# Mutating a nanobody against glycine cleavage system H protein

The surface this nanobody covered on glycine cleavage system H protein was mostly β-strand, with an exposed phenylalanine and several valines set among glutamates. All structures and binding outcomes here came from computation, and none was measured experimentally.

Target sequence: MNTPKELRYTKEHEWVRVEGENVRIGITDYAQSELGDIVFVELPEVGAEVTANEPFGSVESVKTVSELYAPISGTVVEVNEALNDHPEYVNESPYDKAWMIVVKPNDLSEIDNLLTAEQYEAMINEG

Starting nanobody: QVQLQESGGGLVQAGGSLRLSCKASGITVSTYNMTWYRQAPGKERELVALISTKGKIVTVDSVKGRFTISRDNVQNTVYLEMNNLKPEDTAVYYCNARNWSRGLSYWGQGTQVTVSS

In silico complex, binder last:
């Protein structure tokens, strides 16, 4: 499983990349592998408020539906609309093409509550 | 009280057609993502087709071109038109209504479809 070292992670399998004062959010390679083929992604609108540990969207595979949980509280400033027509990017390119939202955090220090790549890998390997 | 009631299942010969209906009460179908799932004996439940609140339609590859999901907002009913049926389509078909922003998910009781060779 690919777990980029520069990212932070949630227990719900979201990744976070700090980009200046904003954060970019998606789901991990591990999460997409467990879900199977993604057929539908539903994301909030630009301007929506998201709250840490609450849902911000959903992904649907042939097997199951999973809610997407916000890693940090803030305002959505970008949404990846390519996923409307290309949900398979979640399987193919979870860290590049399939970023989901960009958030301007209320408090960027909330990043410190998230898992490092090493901690996330330890969590998913404990089985 | 929310209720989803599937109907239209039955026994049909391979190559035949059926139309499933999912009539809702207690919710308005146009405000939910409406999905048909199916579950064959001994298998996991799988998505077949979805129509979103915005009208986007998703149909899985195994039934694409043969099955069509649609929504009738006047009748508050979602349909699955099933053509060129195959024995592997044999399953219980379930209707689901989901609104992720409110954390709501409702299931029907299912309707049996049996396709004989």

Numbering runs sequentially along each chain, without an antibody numbering scheme. Every mutation was made in the nanobody, on the parent sequence, meaning the best design up to that point.

## S52R

S52 in CDR2 packed against target F40. Our calculations indicated that S52R strongly disfavored complex formation. No reliable pose emerged, perhaps because a long, charged arginine could not fit where serine met the ring.

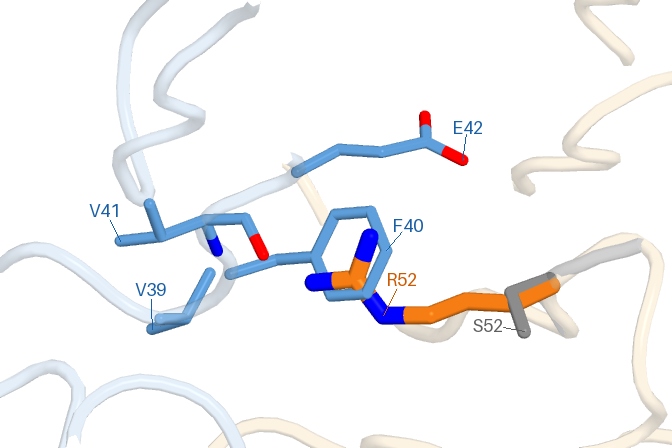
S52R overlaid on the parent's pose near target V39, F40, V41 and E42, with the old side chain gray, the new one orange and target residues blue. Each close-up shows one of several predicted models, with close polar atoms joined by dashes; the text follows the consensus of the predictions, so the two can differ.

## N33Y, L50M, V58Y and R98F

N33 in CDR1 hydrogen-bonded to target E42. In CDR2, L50 touched target F40 and V58 touched V39 and F40, while R98 in CDR3 lay against target V65. Following these mutations, predicted binding was severely impaired. The docking was uncertain, and although the added aromatics may have crowded the interface, no single mutation could be blamed.

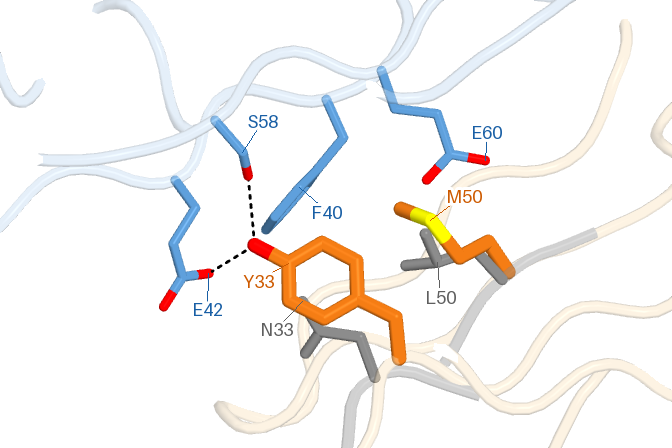
N33Y and L50M with target F40, E42, S58 and E60.

## T35I, S52N, R98D and G103R

T35 in CDR1 and G103 in CDR3 grazed target E60 and E67, respectively, while S52 and R98 rested on target F40 and V65. Modelled binding suffered badly, leaving no trustworthy pose. Placing aspartate near an acidic surface was one possible cause among several.

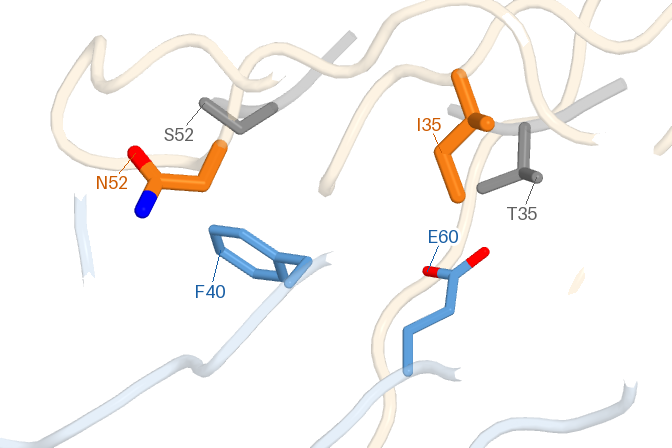
S52N and T35I with target F40 and E60.

## V58A

V58 sat against target V39 and F40. V58A was expected to weaken binding. The model could not place this variant confidently, and alanine was probably too short to cover that hydrophobic pair.

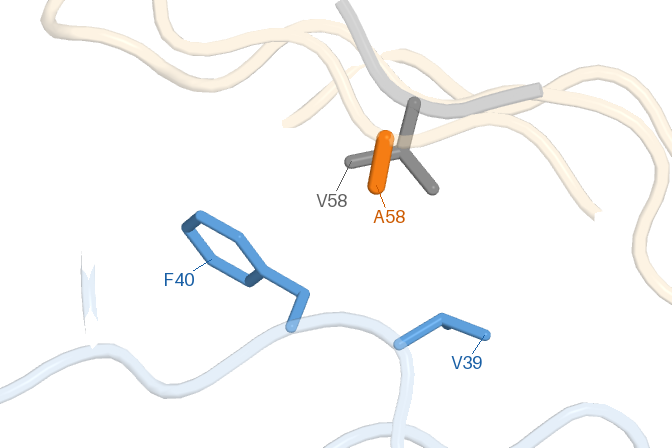
V58A with target V39 and F40.

## N33D

The parent's N33 formed a hydrogen bond with target E42. N33D weakened predicted binding, and the pose became uncertain. Aspartate has nearly asparagine's shape, but it likely replaced a hydrogen-bond donor with a charge that repelled the glutamate.

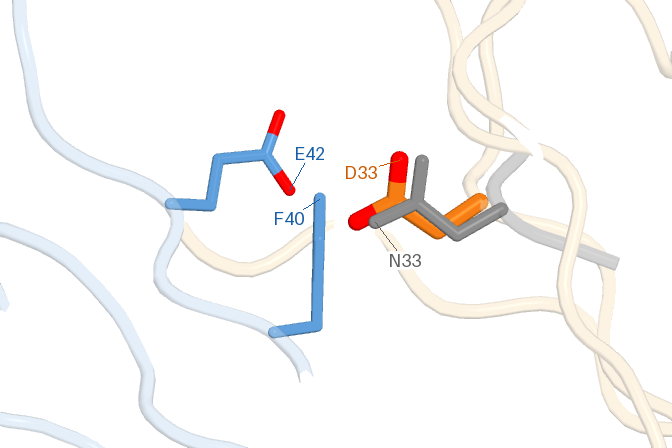
N33D with target F40 and E42.

## N33H

Here histidine replaced the same partner of target E42. Versus the parent sequence, N33H was probably a much weaker binder. No dependable complex was found. Histidine can donate a hydrogen bond, so its ring may have had the wrong size or geometry.

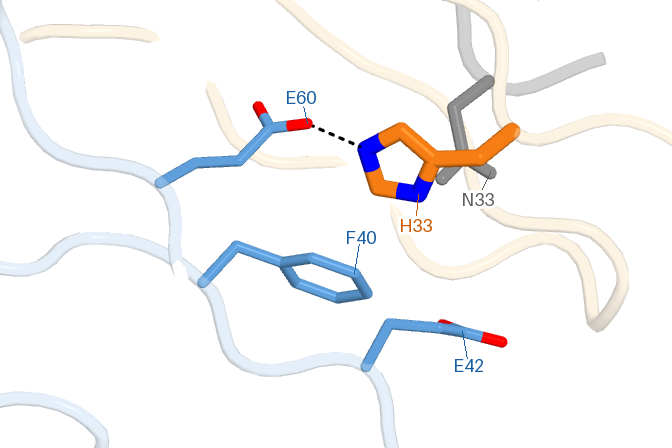
N33H with target F40, E42 and E60.

## L50E

L50 gave target F40 a hydrophobic neighbor. The calculations indicated that L50E heavily disfavored the complex, whose arrangement was left unresolved. Burying a carboxylate beside phenylalanine, close to target E60, was presumably costly.

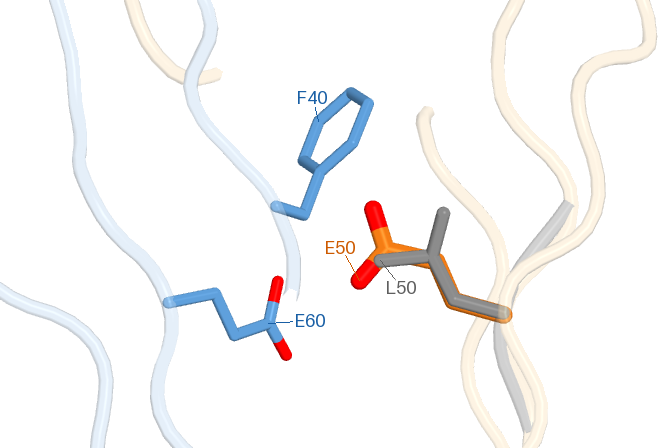
L50E overlaid on the parent's pose near target F40 and E60.

## N33V, V58L, R98I and W100H

W100 in CDR3 lay across target P55 through S58 and, like N33, hydrogen-bonded to target E42. V58 covered target V39 and F40, and R98 met V65. After these mutations, computed binding fell sharply, with no credible docking. Disturbing both partners of E42 may have contributed.

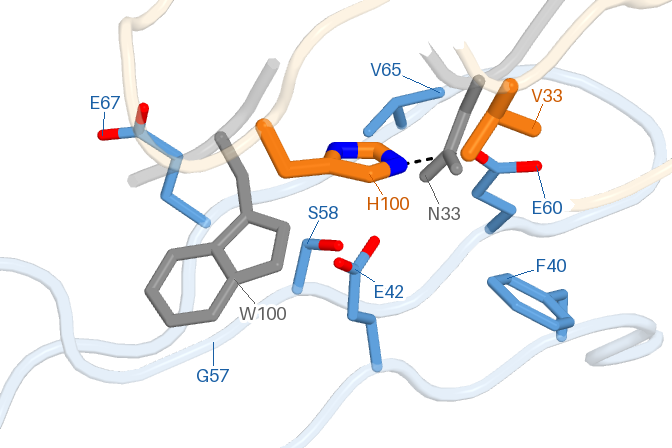
W100H and N33V with target F40, E42, G57, S58, E60, V65 and E67.

## S52H, V58F, R102L and S105H

S52 and V58 flanked target F40, whereas R102 and S105 in CDR3 made no lasting contact. Predicted binding suffered greatly, and no pose was convincing. The new rings might have crowded F40, though their effects were not separated from the CDR3 mutations.

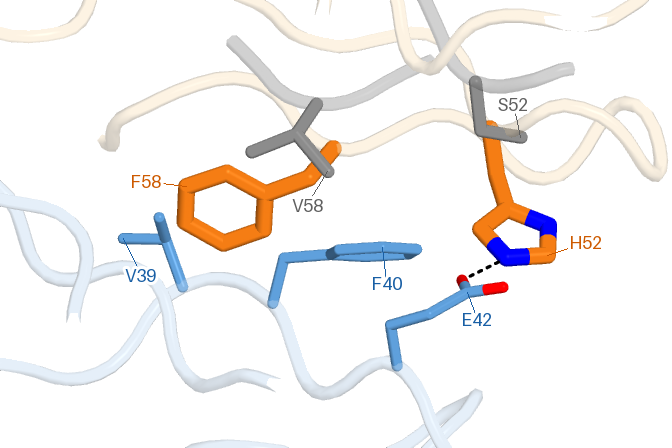
S52H and V58F with target V39, F40 and E42.

## T31N, Y32F, T53S and V58F

T31 and Y32 in CDR1 had no steady target contact, T53 in CDR2 brushed target E42, and V58 rested on target V39 and F40. This combination was expected to weaken binding substantially. Its placement was unreliable. V58F was the natural suspect because it altered an established contact, but it was never tested alone.

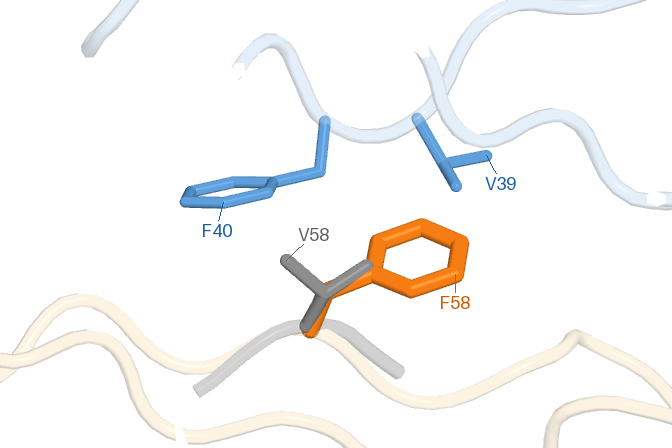
V58F with target V39 and F40.

## N33S

This mutation shortened the CDR1 side chain bonded to target E42. N33S greatly weakened modelled binding and gave no settled pose. Serine may have been unable to reach the glutamate. Together with the aspartate and histidine results, this suggested a need for asparagine's particular length and donor geometry.

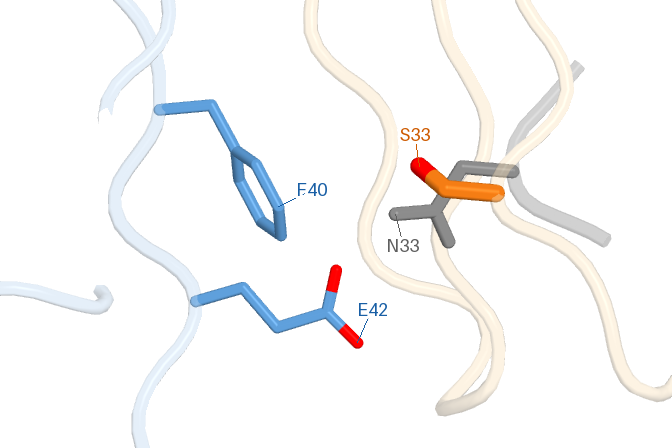
N33S with target F40 and E42.

## T53L

T53 only skimmed target E42. The T53L variant was predicted to bind about as well as the parent sequence, which was kept. Leucine also just skimmed E42, suggesting a peripheral position with room to spare.

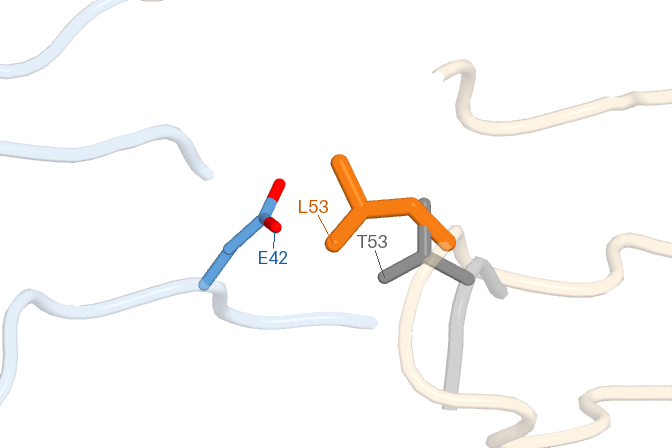
T53L with target E42.

## S52D, R98H, R102E and S105D

S52 touched target F40 and R98 touched target V65, while R102 and S105 lacked steady partners. The calculations indicated that this set disfavored complex formation.

D52 and H98 nevertheless kept those contacts, H98 added a hydrogen bond to target E67, and D105 grazed V65. E102 stayed free, while nanobody T35 gained a hydrogen bond to target E60 and L50 packed against it. These gains did not explain the decline, but the added negative charge facing an acidic target might.

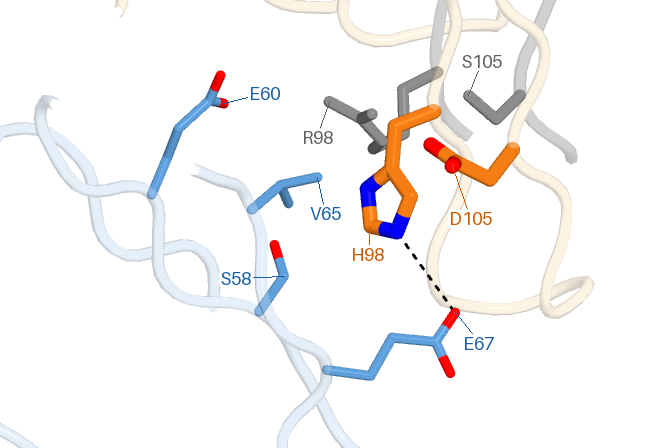
R98H and S105D with target S58, E60, V65 and E67.

## S101R

S101 in CDR3 had no persistent target contact. Following S101R, the complex showed improved predicted binding, and this variant became the parent sequence.

R101 found no steady partner either, and target E60 lost its hydrogen bond from framework Y37 and its packing with framework L47. Contacts therefore did not account for the gain. Longer-range attraction to the acidic target was one possibility.

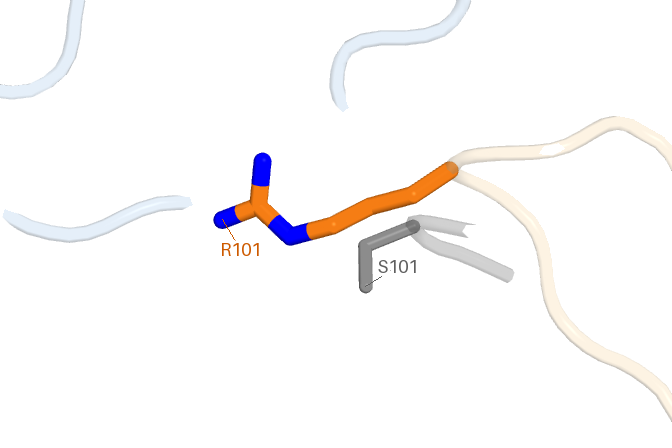
S101R, with no target residue close enough to be drawn.

## T35H, V58W, R98F and W100T

T35 lightly touched target E60, V58 met target V39 and F40, and R98 met V65. W100 bonded to target E42 and covered P55 through S58. Computed binding suffered heavily, and the nanobody could not be positioned with confidence. Losing the broad ring at 100 while adding bulk elsewhere plausibly spoiled the fit.

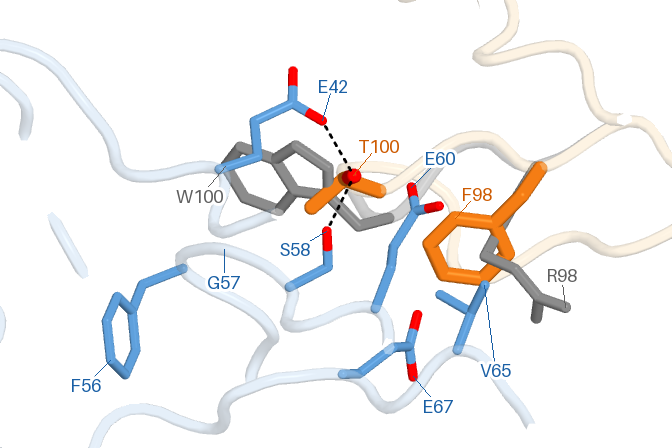
W100T and R98F with target E42, F56, G57, S58, E60, V65 and E67.

## L50M

In this parent, L50 packed against both target F40 and E60. L50M was expected to weaken binding. Methionine kept the F40 contact but lost E60, so leucine's branched shape seemed to matter as well as its hydrophobicity.

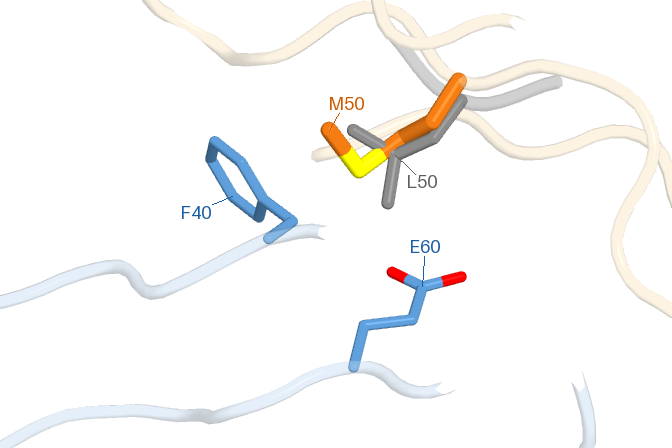
L50M with target F40 and E60.

## T53S, R98H, R102Y and S105H

T53 grazed target E42, R98 leaned on target V65, and neither R102 nor S105 had a stable contact. These mutations together improved predicted binding, and all were carried forward.

H98 kept V65, and both H98 and H105 hydrogen-bonded to target E67. S53 still grazed E42, and Y102 remained free. Nanobody T35 and Y37 now hydrogen-bonded to target E60, and L47 packed against it again. Satisfying these glutamates probably helped, although no mutation earned individual credit. R98H and S105H had each also appeared in variants predicted to bind worse.

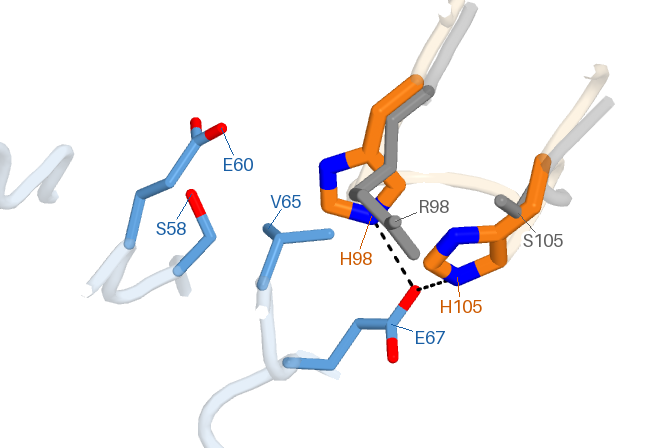
R98H and S105H with target S58, E60, V65 and E67.

## W100N

W100 hydrogen-bonded to target E42 and packed on E42, P55, F56, G57 and S58. Versus the parent sequence, W100N was probably a far weaker binder.

Asparagine preserved the hydrogen bond but packed only on G57, and a new contact between nanobody H105 and target V65 did not compensate. Tryptophan's value thus seemed to lie largely in its broad, flat surface.

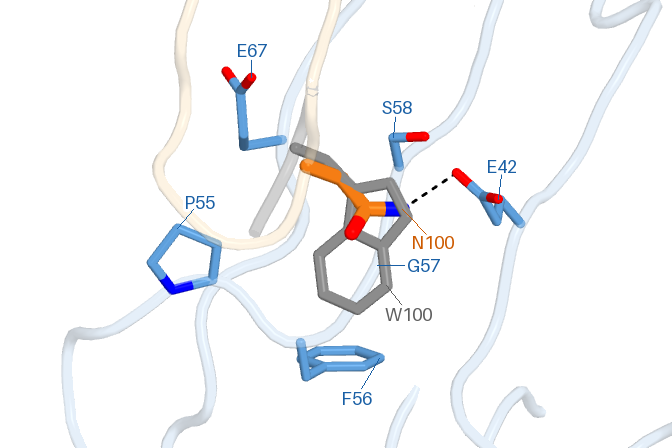
W100N with target E42, P55, F56, G57, S58 and E67.

## The final design and what the predictions favored

The best design carried T53S, R98H, S101R, R102Y and S105H. It was predicted to bind far better than the starting nanobody, with moderate confidence in the modelled interface.

Final sequence: QVQLQESGGGLVQAGGSLRLSCKASGITVSTYNMTWYRQAPGKERELVALISSKGKIVTVDSVKGRFTISRDNVQNTVYLEMNNLKPEDTAVYYCNAHNWRYGLHYWGQGTQVTVSS

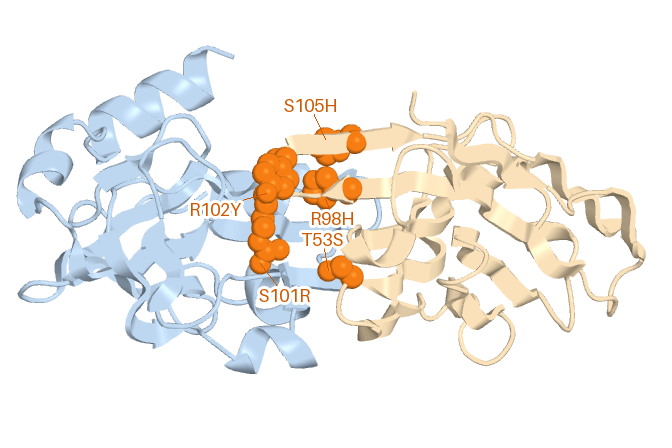
The final complex, with the target pale blue, the nanobody pale orange and side chains that differ from the start shown as orange spheres.

The predictions favored a close fit around target V39 and F40, supplied by nanobody L50, a small S52 and V58. Nanobody K56 also packed on F40 and bonded to the backbone of target N84, while L47 paired backbones with target V62, though neither was mutated. Across target P55 through S58, the model preferred the large ring of W100.

The target's glutamates were best served by hydrogen-bond donors: nanobody N33 and W100 for E42, T35 and Y37 for E60, and H98 and H105 for E67, with H98 also covering target V65. Nanobody position 53 tolerated change, and 101 accepted a positive charge.

The predictions argued against replacing N33 or L50, shrinking V58 or W100, and adding acidic residues at the interface. Bulkier side chains around target F40 also fared poorly, although at position 58 that evidence came only from combined mutations.